# Designing a minibinder against competence protein TfoX

The target is an archaeal competence protein, TfoX, or possibly one domain of it: MAVNDEFAGYVLSQMGDLEDVTIKKMFGGGGIYSRGRIFGLVVGAVLYLKVDDTNRHLFEEKGMKPFKPFEDRPMVMSYFEVPADVIEDPELLQEWSRRSLEVSARAKGKRRF

The starting design is a minibinder of 67 residues: NSIFDTKDEEGQEAAQRITEAVRRGASARTLRRMFERMLRNPAPREFAEQLADEIEELIDFAEREAQ

Backbone model:
Amino acid sequence: MAVNDEFAGYVLSQMGDLEDVTIKKMFGGGGIYSRGRIFGLVVGAVLYLKVDDTNRHLFEEKGMKPFKPFEDRPMVMSYFEVPADVIEDPELLQEWSRRSLEVSARAKGKRRF
Amino acid sequence: NSIFDTKDEEGQEAAQRITEAVRRGASARTLRRMFERMLRNPAPREFAEQLADEIEELIDFAEREAQ
């Protein structure tokens, strides 16, 4: 359910100074982009941010889990739930978001066309 | 008015079709063909490039399930 325009709007307001942040439909919710680069997801009232080995510890220390796009399939994606206390702190959310943008930038070497 | 950006609607729809195909158990070969079609078509190409990592994760999942 792409239910929570109010939550998504709140998240974008908390992201503050991040340049050119937009949301586009995907995975039953919205992909969050900065300057054409995806770094987060909003599904319902849950925010996820893109993760690799450089930032995974931030999420795991808070007990956060990876995003499962399908309830009936054992797939997870490289996005982890963001805890409420980070969302409520704009400076911290923006720091975590910038790290996820760096993750997104590093991943481009994996493309196979 | 929705908070969703409607720019690149054709790409968003094509990516959603790939996601739905994964849900239905489509093969990695089918998913890669769908992705390549997005890349060849000017309208969805930029969006497909922006989501390449995520589409590859879906294809990798389909490959693992075929094992």

The site on TfoX runs from a strand bearing Ile23, Lys24 and Lys25, across a largely nonpolar patch around Met26, Phe27 and Ile38, to a loop that includes Phe70, Arg73, Met77 and Ser78. Target Tyr33, Lys50 and Tyr79 add polar groups. The binder meets the strand with its N-terminal loop and covers most of the rest with helices 1 and 3, while helix 2 touches target Phe113. All structures and binding changes described here are computational predictions, not experimental observations.

## Design 1: F61Q

Binder Phe61, in helix 3, lies against target Arg73, Pro74 and Met75. With F61Q, the binder is predicted to bind less readily. The glutamine keeps Met75 and hydrogen-bonds to the backbone of target Val76, but gives up Arg73 and Pro74, while binder Leu58 loses target Phe70 and Met75. The new bond probably cannot replace the broad surface of an aromatic ring. Phe61 stays.

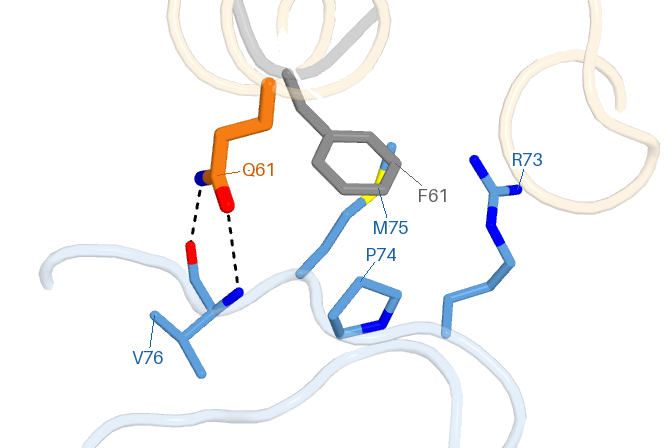
F61Q beside target Arg73, Pro74, Met75 and Val76, with the old side chain gray, the new one orange and target residues blue. These views use one predicted model apiece and draw its polar contacts as dashes; the discussion ignores those that don't recur across predictions.

## Design 2: D5N

In the binder's N-terminal loop, Asp5 touches target Lys24 and makes a backbone-to-backbone hydrogen bond with target Ile23. Carrying D5N, the binder is expected to bind much like the best design so far. The backbone bond survives, although binder positions 5 and 12 leave Lys24 and binder Asp8 loses its salt bridge to it. Those contacts seem to contribute little. The mutation is not kept.

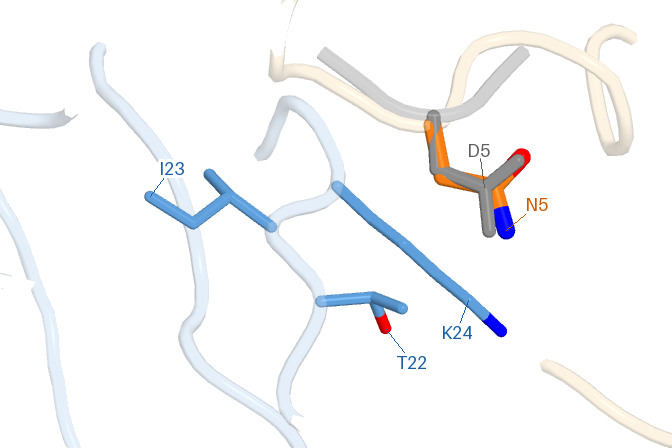
D5N with target Thr22, Ile23 and Lys24.

## Design 3: E65N

Binder Glu65, near the end of helix 3, forms a salt bridge with target Arg73. In the prediction, E65N appears to compromise binding. Asparagine, shorter and uncharged, only grazes target Arg73 and Pro74, so the lost charge pair is the likely cost. Glu65 is retained.

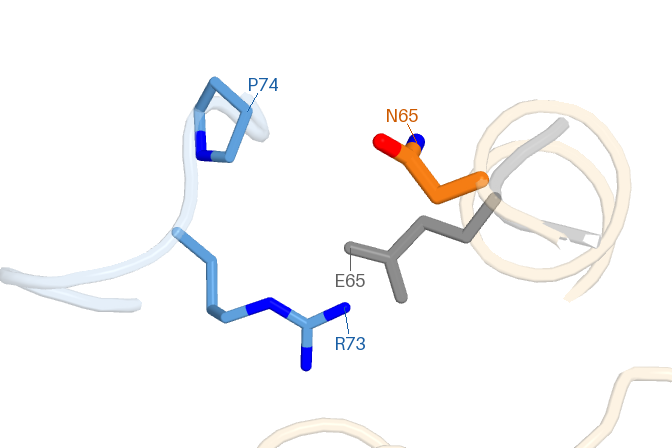
E65N with target Arg73 and Pro74.

## Design 4: Q50L

Gln50 of binder helix 3 rests against target Tyr33 and Gly36. With Q50L, computed binding deteriorates. Leucine touches the same residues, but binder Gln12 and Phe47 lose contact with target Lys24, and Phe47 picks up target Met26. A polar amide may suit this spot better than a hydrocarbon, though the contacts give no clear explanation. Gln50 stays.

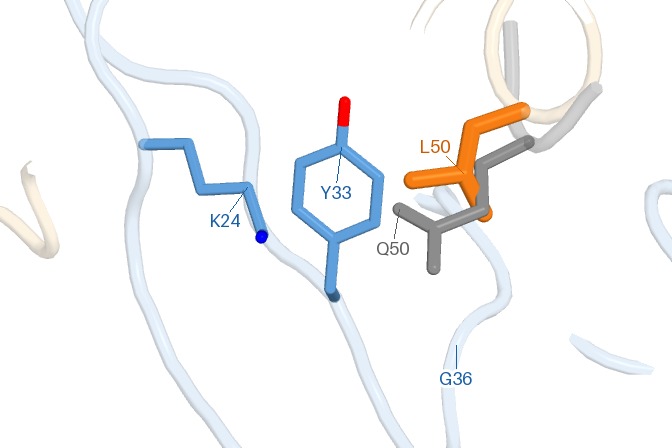
Q50L with target Lys24, Tyr33 and Gly36.

## Design 5: E57K

Binder Glu57, in helix 3, lies against target Met77 and hydrogen-bonds to both the backbone and the side chain of target Ser78. E57K is predicted to give a far worse binder and is discarded. The binder can no longer be placed reliably on the target, so there are no new contacts to read. Lysine reverses the charge and cannot accept hydrogen bonds, which probably removes the hold on Ser78.

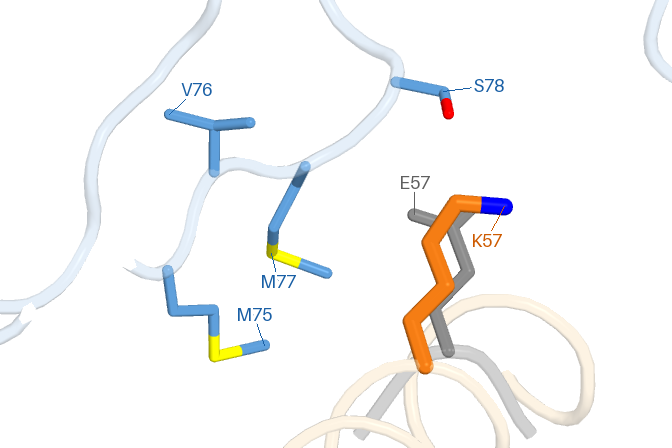
E57K with target Met75, Val76, Met77 and Ser78.

## Design 6: E57R

E57R puts arginine in place of the same binder glutamate, the partner of target Met77 and Ser78. The modelled binder now binds far less readily, and its position on the target is again uncertain. Arginine is rich in hydrogen-bond donors, but a backbone NH needs an acceptor, and this loop plausibly calls for one. Glu57 remains.

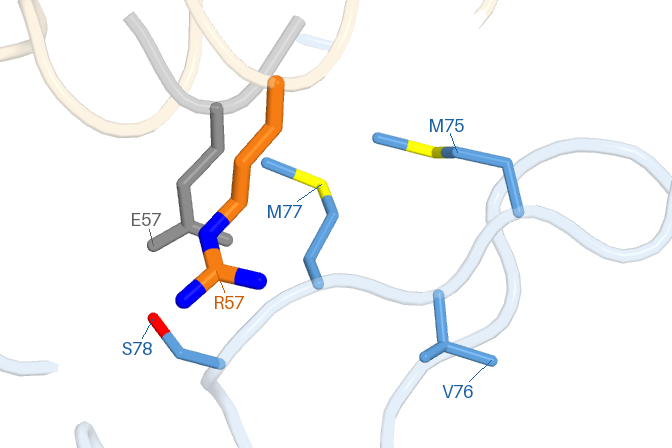
E57R with target residues Met75 through Ser78.

## Design 7: E57N

E57N offers target Met77 and Ser78 a neutral amide instead of the binder's carboxylate. This design is computed to bind far worse than the best design so far and is set aside. Asn57 merely brushes target Met75, and the bonds to Ser78 disappear. Since no positive charge is introduced, charge reversal alone cannot explain the losses at this position. Glutamate's reach, its negative charge or both seem to matter.

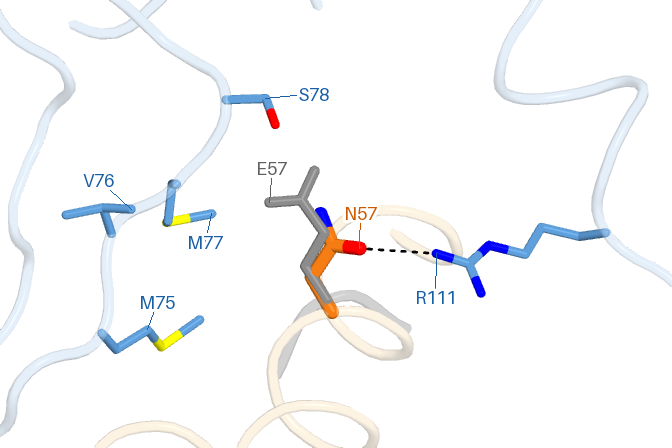
E57N with target Met75 through Ser78, and Arg111.

## Design 8: R32E

Arg32, in binder helix 2, has no persistent contact with the target. R32E appears neutral for predicted binding. The glutamate forms a salt bridge with target Arg112 and touches target Phe113, while binder Ala52 loses Phe113. The changes may cancel, or a charge pair at the target's presumably mobile C-terminus may be worth little. The mutation is not carried forward.

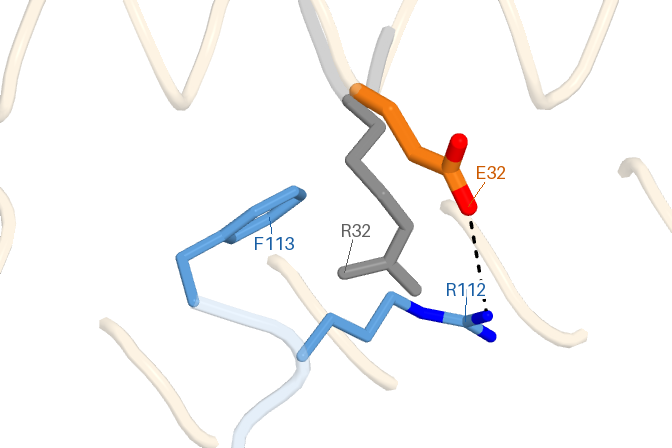
R32E with target Arg112 and Phe113.

## Design 9: E57G

E57G removes the binder side chain that engages target Met77 and Ser78. Predicted binding deteriorates sharply, and no dependable arrangement of the complex emerges. Glycine may loosen helix 3, but the simplest inference covering all four substitutions is that the interface depends on glutamate's bonds to Ser78. Glu57 stays.

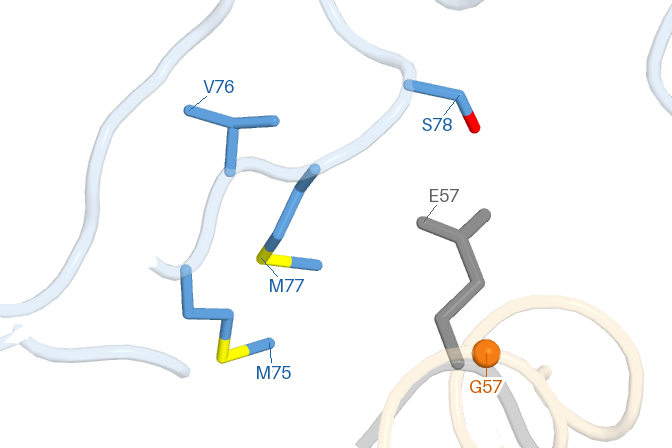
E57G with target Met75, Val76, Met77 and Ser78.

## Design 10: E54D

Binder Glu54, in helix 3, contacts target Phe27, Met77 and Tyr79, with a hydrogen bond to Tyr79 and a salt bridge to target Lys50. By the prediction, E54D probably makes a worse binder. Aspartate keeps all these partners, but its neighbors change: binder Asp53 loses its bridge to Lys50, while binder Glu57 gains one and leaves Met77. Shortening the acid by one methylene may thus distort the surrounding network. Glu54 is retained.

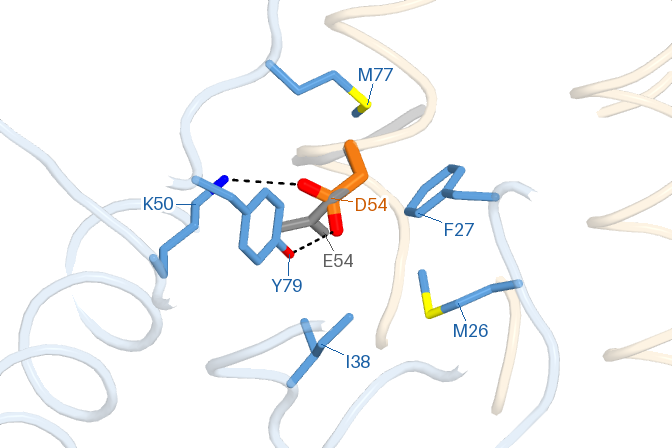
E54D with target Phe27, Lys50, Met77 and Tyr79.

## Design 11: T19L

Thr19, in binder helix 1, sits against target Phe27 and Phe70. With T19L, the binder is predicted to bind more readily. Leucine meets the same rings, and its larger, wholly nonpolar side chain probably covers them better without burying a hydroxyl group. The gain comes despite the loss of a hydrogen bond from binder Gln12 to the backbone of target Lys25. This becomes the best design so far, and T19L is carried forward.

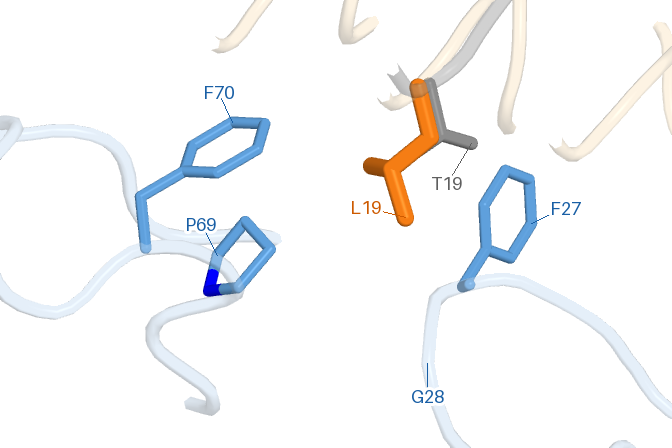
T19L with target Phe27, Gly28, Pro69 and Phe70.

## Design 12: V22I

One turn along helix 1, binder Val22 touches target Phe70, and its backbone hydrogen-bonds to target Arg73. Carrying V22I, the binder is expected to bind far worse than the best design so far. Isoleucine keeps both interactions and also reaches target Met75, so the contacts do not explain the drop. The extra bulk may crowd the target loop. Val22 stays.

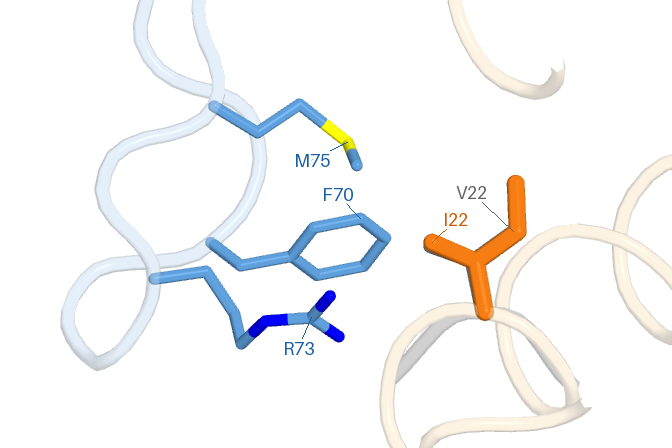
V22I with target Phe70, Arg73 and Met75.

## Design 13: F4M

In the best design so far, Phe4 of the binder's N-terminal loop lies against target Val3, Ile23 and Lys25. In the calculation, F4M appears to be neutral. Methionine keeps those partners and adds target Lys24, which binder Asp5 releases. A flexible nonpolar chain seems to serve about as well as a ring here. The mutation is not adopted.

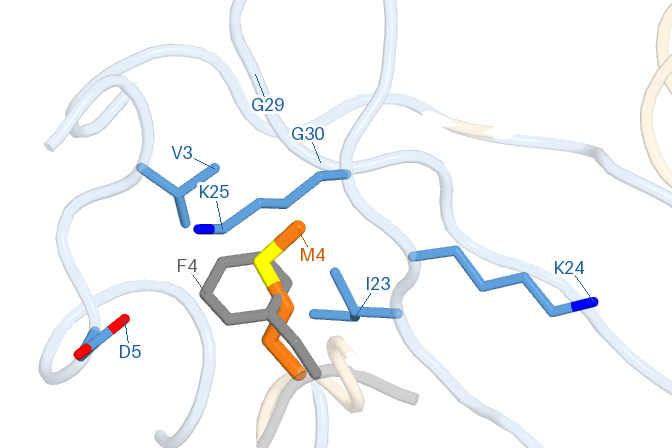
F4M with target Val3, Ile23, Lys24 and Lys25.

## Design 14: L51T

Binder Leu51, in helix 3, makes nonpolar contact with target Met26 and Ile38. With L51T, computed binding improves. Threonine keeps Met26 and hydrogen-bonds to target Tyr33, while binder Glu54 takes over the contact with Ile38. Binder Gln12 regains its bond to the backbone of target Lys25, and binder Phe4 reaches target Gly29. The hydroxyl has a partner here, and the smaller side chain may also let its neighbors settle closer. L51T joins T19L in the best design so far.

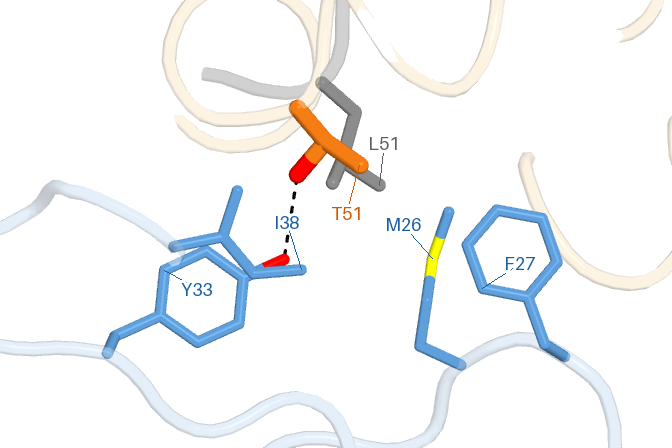
L51T with target Met26, Phe27, Tyr33 and Ile38.

## Design 15: V22A

V22A trims the binder valine that touches target Phe70 and bonds through its backbone to target Arg73. The prediction is that this is probably a neutral change. Alanine keeps the backbone bond but loses Phe70, which binder Phe61 now contacts. Taken with V22I, this suggests that the position tolerates lost bulk much better than added bulk. Val22 is retained.

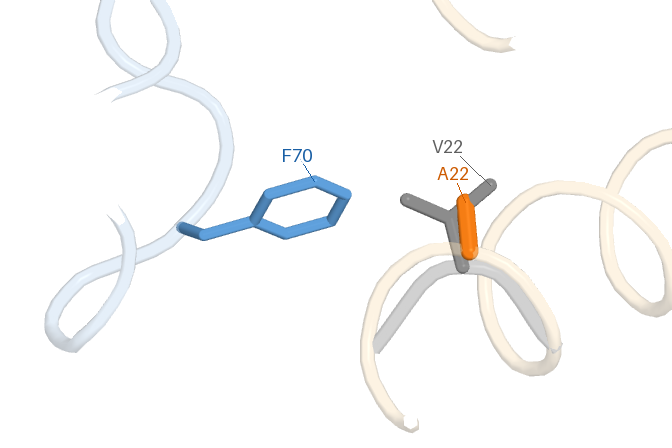
V22A with target Phe70.

## Design 16: D5N

D5N is now made alongside T19L and L51T, where binder Asp5 touches target Thr22 and Lys24 and pairs its backbone with target Ile23. The binder is predicted to bind about as before. Asparagine keeps Thr22 and the backbone bond but loses Lys24, and binder Phe35 leaves target Phe113. As in design 2, the charge at this position seems dispensable. Asp5 stays.

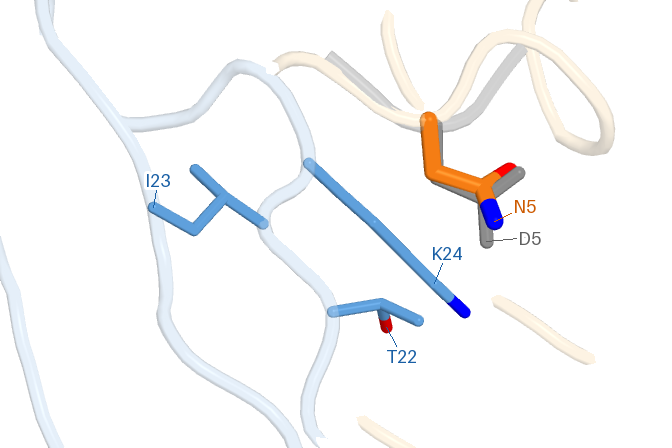
D5N beside target Thr22, Ile23 and Lys24.

## Design 17: D60G

Binder Asp60 lies in helix 3 but makes no lasting contact with the target. Carrying D60G, the modelled binder binds much like the best design so far. Glycine likewise finds no steady partner, and binder Phe35 loses target Phe113. The side chain at position 60 probably contributes little to the interface. The mutation is not kept.

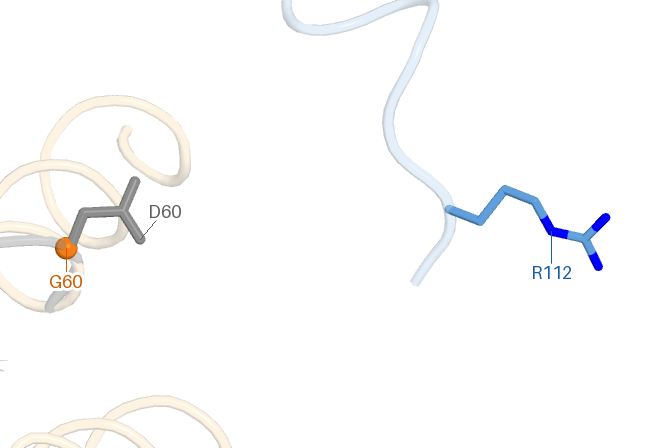
D60G with target Arg112.

## The final design and what TfoX wants from a binder

The best design overall is design 14, which carries T19L and L51T and is predicted to bind far better than the starting design, with a confidently modelled interface.

Its sequence is: NSIFDTKDEEGQEAAQRILEAVRRGASARTLRRMFERMLRNPAPREFAEQTADEIEELIDFAEREAQ

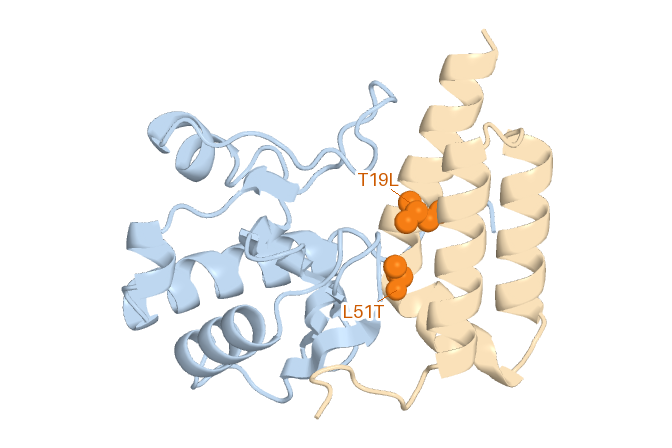
The final complex, with the target pale blue, the binder pale orange and the side chains that differ from the start shown as orange spheres.

The predictions favor an interface built on binder helix 3, with long acidic side chains at specific places: Glu57 for target Ser78 above all, Glu54 for target Lys50 and Tyr79, and Glu65 for target Arg73. On the same helix they prefer aromatic Phe61 against the target loop, and polar Gln50 and small, hydroxyl-bearing Thr51 beside target Tyr33. In binder helix 1 they favor leucine at position 19, facing target Phe27 and Phe70, and valine or alanine at position 22. The binder's N-terminal loop is more forgiving, accepting methionine at position 4 or asparagine at position 5 while its backbone stays paired with target Ile23.

The predictions argue against replacing binder Glu57, shortening Glu54, exchanging Phe61 or Glu65 for an amide, putting leucine at position 50 or enlarging Val22. They show no benefit from the changes tried at binder positions 32 and 60. What they favor is a local match: nonpolar surface against the target's phenylalanines, and polar groups of suitable length where the target offers a partner.